The binder in these trials covers a patch of strand, loop and helix on an extracellular membrane protein with a CFEM domain, from Coniochaeta sp. 2T2.1. The patch mixes hydrophobic side chains, acidic side chains and exposed backbone.

The target, which may be one domain of the full protein, has this sequence: MKLTLLFASLLPLLLPTAAAWRMTFCTAADTCEGETCQTINGTATTEDCFQTPVKDAKSFFSELEGCTELATFSDTVCDHNSLNIAYDAITVDKFCMAGTEYVTNSFGFVC

The starting design is a 92-residue minibinder that meets it with helices 3 and 4: GLEEKKKELLKFVEEQGVENEELKGLLKEWVEKSFKFIEENPDLSLEEVFNSVHKIRSKVTRKAKEKLPQEKVDEFQKVMRKVPRKLKELLQ

A model of the two together, with the target as the first chain:
Amino acid sequence: MKLTLLFASLLPLLLPTAAAWRMTFCTAADTCEGETCQTINGTATTEDCFQTPVKDAKSFFSELEGCTELATFSDTVCDHNSLNIAYDAITVDKFCMAGTEYVTNSFGFVC
Amino acid sequence: GLEEKKKELLKFVEEQGVENEELKGLLKEWVEKSFKFIEENPDLSLEEVFNSVHKIRSKVTRKAKEKLPQEKVDEFQKVMRKVPRKLKELLQ
């Protein structure tokens, strides 16, 4: 049974890719880079609530994979009445949303 | 040009079937201010345009929250989930 050992290296390439989103939130209003910014990431989940890694974020940069909506909230618990804006992902993804008129303390997705 | 695209976007907004006059006014305000910004800044990238039109959206959304009950704010937000996407399609 000498041939069995030669094929072990071909198996691992079929693992699914799980990364769904990466968000950078900043307390500076005019940039999405630098010392006021922190980054958090996760896998695709619908209707979960995430807290921003900085308090009262005034700018953000999103990198979304397979999500159709990003919602930002002024509270820390994604309360419906604290919704700032529910963005269509294609209008906000992969560029800096600077100088928002609100603060963000939690966020969620539709994926 | 831009005037035809603005008219097309206003038509799309009307097709969303909003009946409340104050909501219609806020939606039209976003469209008018967004196209005024685009007209005044013809050399901006699409990214720069959308950064600004979402700022205008934030201001109009705040007006809705100040003037209207939460049920009507929710209706405004449902329409505004679709309108910026339509604008992006028209500008491309």

Nothing here is measured in a lab: the structures are predicted, and every effect is judged by calculation. Each trial makes one replacement in the best design so far, which at first is the starting design.

What does R to F at position 57, in the binder's helix 3, do? The predicted effect is strongly negative. Arginine lies against the target's I85 and hydrogen bonds to the backbone of A86, in a strand. With phenylalanine, the binder cannot be placed reliably. The ring has no hydrogen bond donor, so losing that link to the strand is a plausible cause.

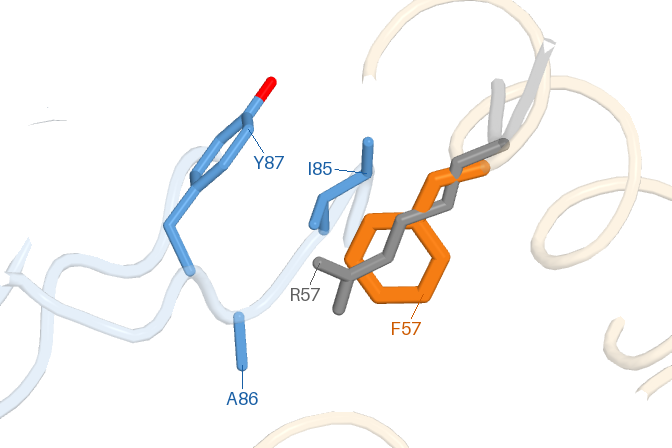
R to F at position 57 near the target's I85, A86 and Y87, with the old side chain gray, the new one orange and target residues blue. In every panel, a dashed line is a polar contact in that particular model; some don't hold up in repeat predictions, and the text doesn't count them.

How does H to F at position 54, also in helix 3, fare? It is disfavored by the calculation. Histidine touches the target's Y87 and M97 and hydrogen bonds to T91, including its backbone. Phenylalanine stays in contact with these residues and reaches V92, but cannot supply the hydrogen bonds. The site appears to suit a ring with polar atoms, so histidine stays.

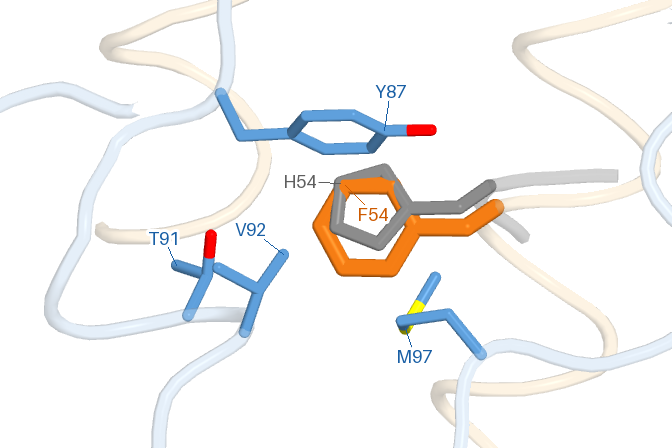
H to F at position 54, with the target's Y87, T91, V92 and M97.

What follows from E to N at position 47, earlier in the same helix? There is a predicted gain. Both side chains rest against the target's F95. Elsewhere, the binder's K55 gains a hydrogen bond to the backbone of target A98, while its R62 loses a salt bridge to target E101. Asparagine is both shorter and uncharged, and this trial cannot tell which matters. N47 is carried forward.

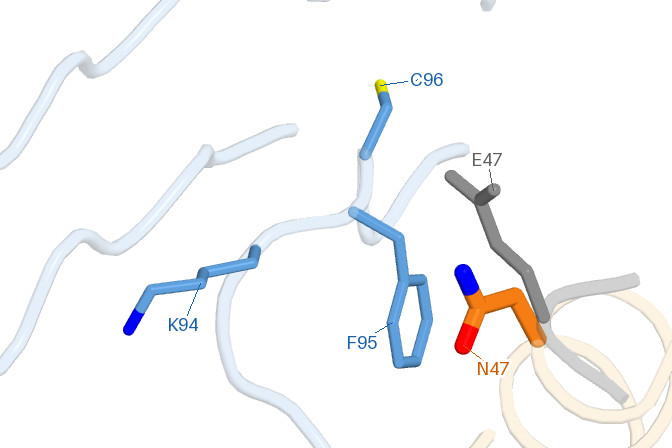
E to N at position 47, with the target's K94, F95 and C96.

How does N to Q at position 51, in helix 3, compare? Predicted affinity is much lower. Asparagine sits against the target's F95 and M97 and hydrogen bonds to the backbone of A98. Glutamine keeps F95 but leaves M97 and bonds to the backbone of C96 instead. The binder's K55 also lets go of A98, and new bonds to the target's E101 and Y102 do not compensate. One extra methylene seems to put the amide out of register with this loop.

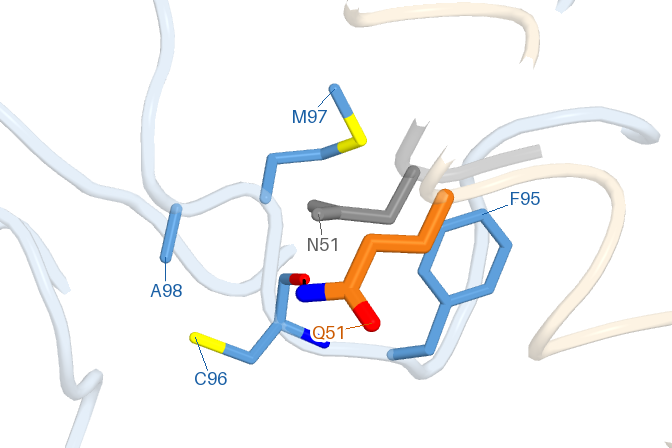
N to Q at position 51, with the target's F95, C96, M97 and A98.

What about N to F at position 51? The calculation strongly disfavors it, and gives no dependable bound arrangement. Although the target's F95 and M97 are hydrophobic, a ring cannot reproduce asparagine's hydrogen bond to A98, and it may be too bulky for the space.

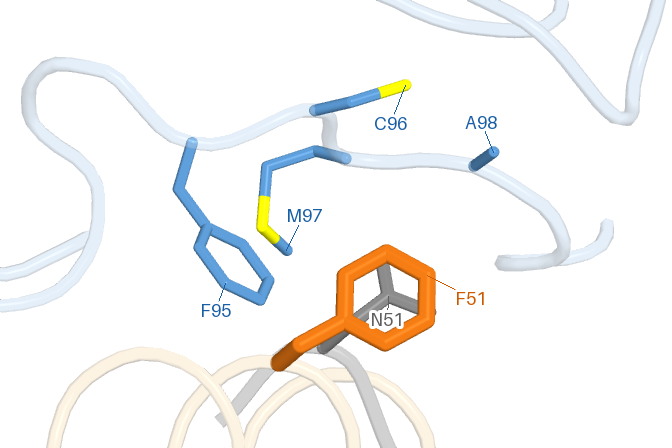
N to F at position 51, beside the target's loop from F95 to A98.

And N to M at position 51? This is a large predicted loss. Methionine keeps only the contact with the target's F95, and the binder's K55 again loses its bond to A98. Since a flexible hydrophobic chain and a longer amide both fare badly, the position probably depends on short reach as well as hydrogen bonding. N51 remains.

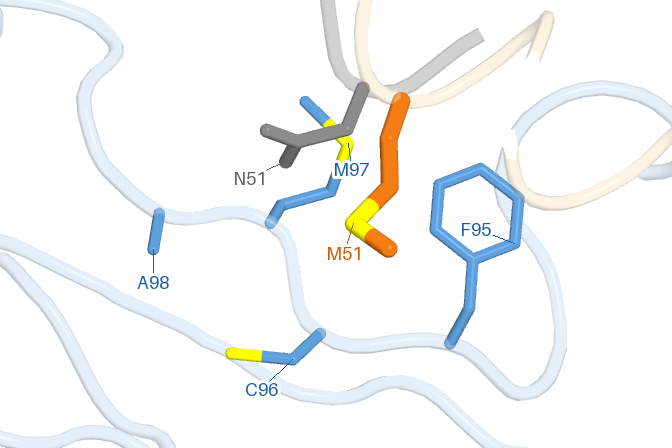
N to M at position 51, shown with F95, C96, M97 and A98 of the target.

What happens with P to S at position 84, in the binder's helix 4? It is computed to be very unfavorable. Proline only grazes the target's T91, yet with serine the placement of the whole binder becomes uncertain. So light a contact does not explain the result. Proline restricts the backbone and may help set the shape of this helix.

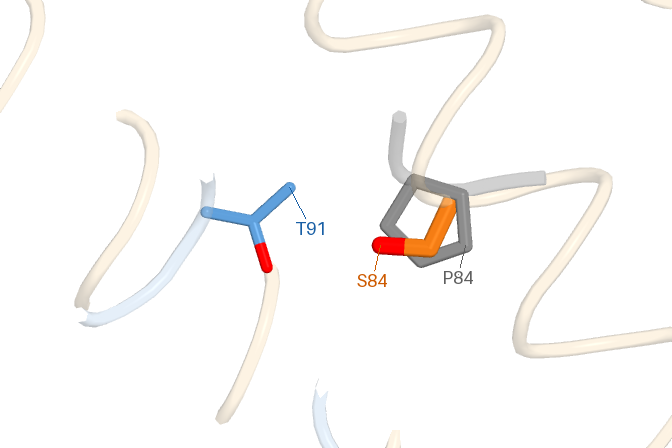
P to S at position 84, laid onto the earlier design's pose, with the target's T91.

How does F to L at position 50, in helix 3, turn out? The predicted effect is negative and large. Phenylalanine lies against T91 in the target's short helix and F95 in the following loop. The leucine variant has no trustworthy binding pose. Leucine is also hydrophobic, but it may lack the breadth to span that gap.

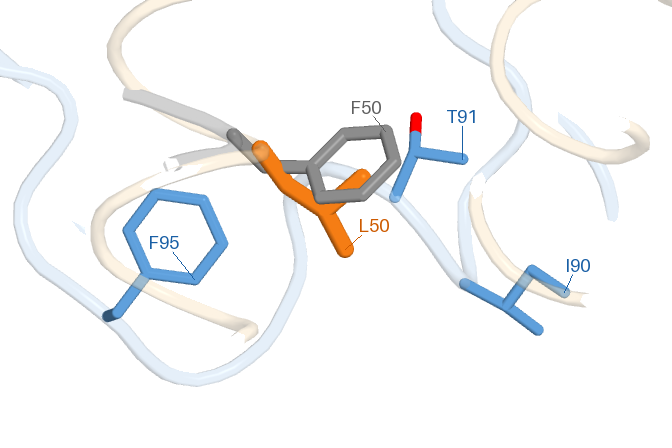
F to L at position 50, laid onto the earlier design's pose, with the target's I90, T91 and F95.

What is the effect of R to K at position 81, in helix 4? The replacement is favored by the calculation. Like arginine, lysine forms a salt bridge with the target's E69 and touches A86, though it no longer lies closely against E69. The binder's K88 also loses some packing with target I90. The contacts do not explain the gain, although the slimmer cation may fit more easily. K81 joins N47 in the best design so far.

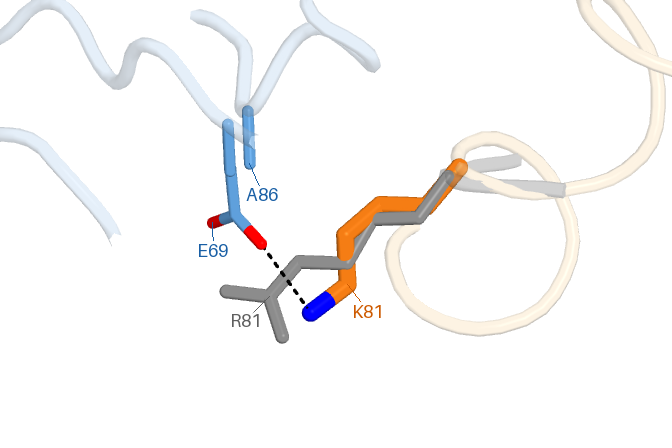
R to K at position 81, with the target's E69 and A86.

Where does P to A at position 84 lead? Predicted affinity is far lower. Alanine brushes the target's T91 much as proline does, but helix 3 changes its contacts: F50 leaves target T91, H54 loses a hydrogen bond to it, and N51 leaves target M97. New contacts elsewhere do not make up for this. Together with the serine result, this suggests that proline helps position the other interface residues.

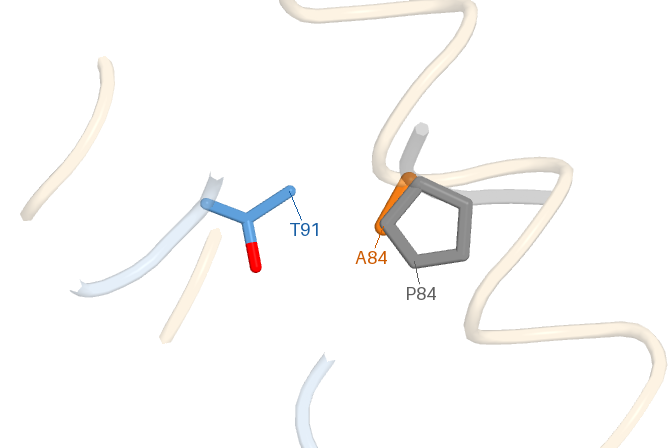
P to A at position 84, next to the target's T91.

What does D to S at position 74, in helix 4, bring? It brings a large predicted loss. Aspartate rests against the target's H80, in a loop, and hydrogen bonds to it. Serine makes no lasting contact with the target, and the binder's N51 loses touch with target M97. A small hydroxyl side chain seems unable to stand in for the carboxylate.

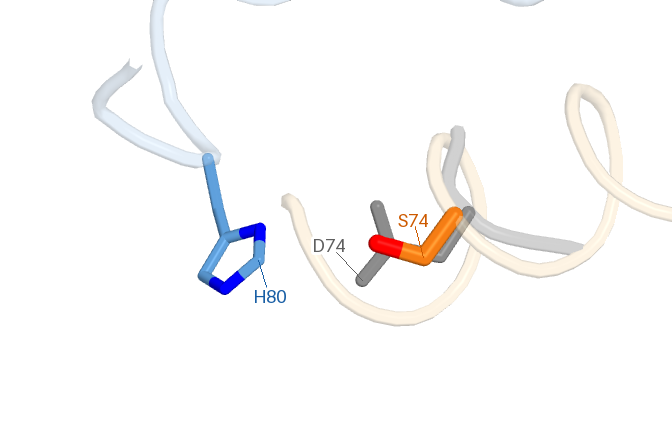
D to S at position 74, with the target's H80.

How does F to L at position 50 fare now that the binder carries K81? It is again strongly disfavored by the calculation. This time there is a pose to inspect, in which leucine touches the target's F95 but no longer T91. Packing with the target's H80, M97 and E101 is also reduced. This supports the idea that the broad ring is needed to bridge helix and loop.

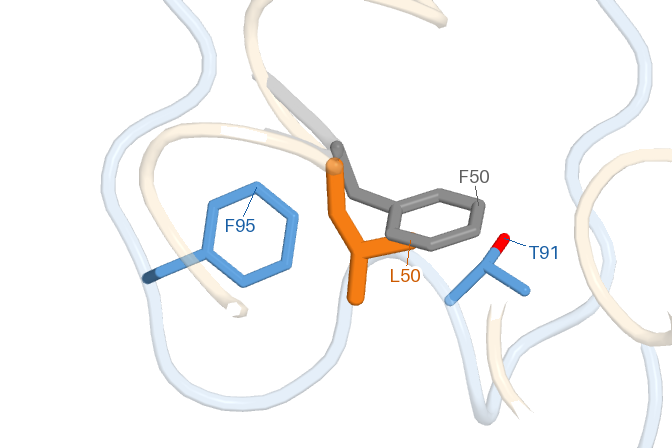
F to L at position 50, between the target's T91 and F95.

What comes of R to S at position 57? The replacement is computed to be highly unfavorable. Serine still touches the target's I85 but loses the hydrogen bond to the backbone of A86. The binder's Q77 also loses its bond to the backbone of target N84, on the same strand. Neither serine nor phenylalanine offers a donor on a long side chain, which is probably what arginine contributes.

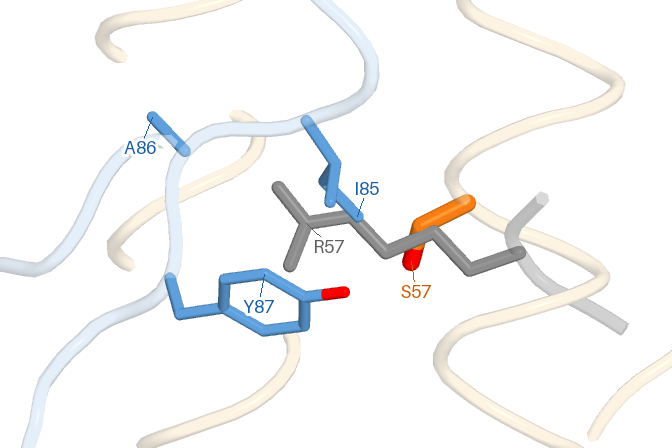
R to S at position 57, with the target's I85, A86 and Y87.

What about D to E at position 74? The predicted effect is strongly negative. Glutamate keeps the charge but holds no steady contact with the target's H80 or any other target residue. The binder's N51 also loses its hold on target M97 and A98. Taken with the serine result, this suggests that H80 needs a carboxylate at just the distance aspartate provides.

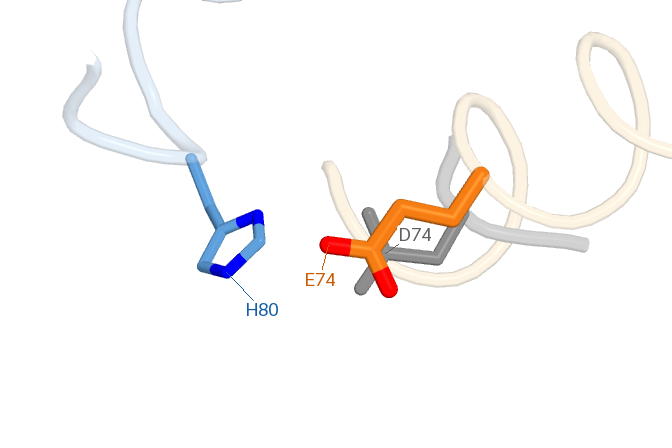
D to E at position 74, beside the target's H80.

What happens on going back from N to E at position 47? There is a predicted loss. Glutamate still touches the target's F95, but the binder's N51 loses contact with target M97. This agrees with the earlier comparison at this position, now with K81 present, and asparagine stays.

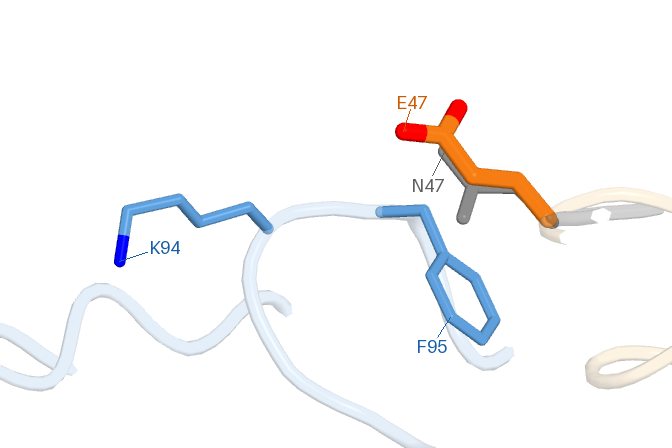
N to E at position 47, with the target's K94 and F95.

And N to D at position 47? Predicted affinity is essentially unchanged. Aspartate rests against the target's F95 as asparagine does, and the other contacts hold. Because it has glutamate's charge but asparagine's size, the preference here appears to concern length more than charge. The best design so far keeps N47.

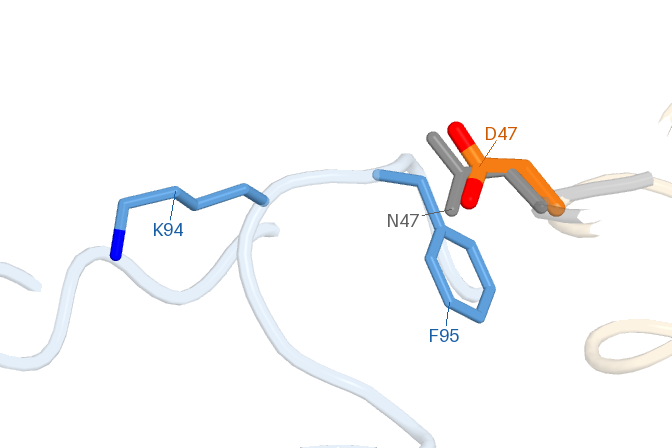
N to D at position 47, near the target's K94 and F95.

What does S to G at position 58, in helix 3, do? The predicted effect is positive. Serine touches the target's E101, whereas glycine forms a backbone hydrogen bond with Y102, and the binder's R62 now lies against E101. Glycine usually makes a helix less stable, but removing the side chain may let this target loop settle closer. G58 is carried forward.

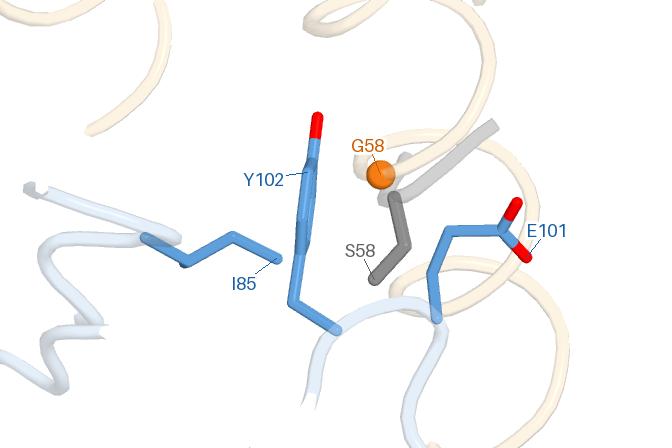
S to G at position 58, with the target's I85, E101 and Y102.

How does N to W at position 51 fare? It is computed to be very unfavorable. Asparagine here touches the target's M97 and bonds to the backbone of A98, while tryptophan leaves the binder without a reliable placement. The indole can donate a hydrogen bond, but it is probably far too large, in keeping with the other bigger residues tried here.

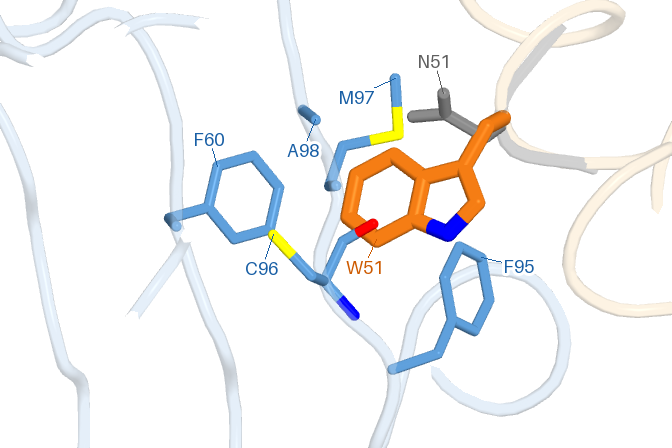
N to W at position 51, laid onto the earlier design's pose, with the target's F60 and F95 to A98.

The best design overall combines E to N at position 47, S to G at position 58 and R to K at position 81. The calculation favors it strongly over the starting design and is confident in its interface.

Its sequence is: GLEEKKKELLKFVEEQGVENEELKGLLKEWVEKSFKFIEENPDLSLNEVFNSVHKIRGKVTRKAKEKLPQEKVDEFQKVMKKVPRKLKELLQ

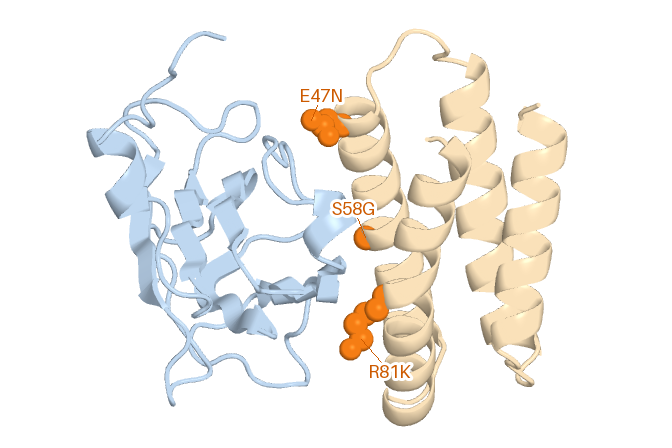
The whole final complex, with the target pale blue, the binder pale orange and the side chains that differ from the start as orange spheres.

For this target, the predictions favor side chains of closely matched size, several of them bonding to exposed backbone. On the binder's helix 3, they favor a short residue, N or D, at 47 beside target F95, and a broad aromatic ring at 50 across target T91 and F95. Position 51 suits asparagine, which reaches the backbone of target A98, and 54 suits histidine, whose polar ring bonds to target T91. Arginine at 57 supplies a long donor for the backbone of target A86, and glycine at 58 appears to leave room for target E101 and Y102.

On helix 4, the predictions favor aspartate at 74 for target H80, lysine at 81 for target E69, and proline at 84, probably for its effect on shape. The binder's R62 and R85 also pair with the target's E101 and D88, though no trial replaces them. The calculation advises against larger residues at 51, glutamate at 47, leucine at 50, phenylalanine in place of the hydrogen bonding side chains at 54 and 57, serine at 57, serine or glutamate at 74, and serine or alanine at 84.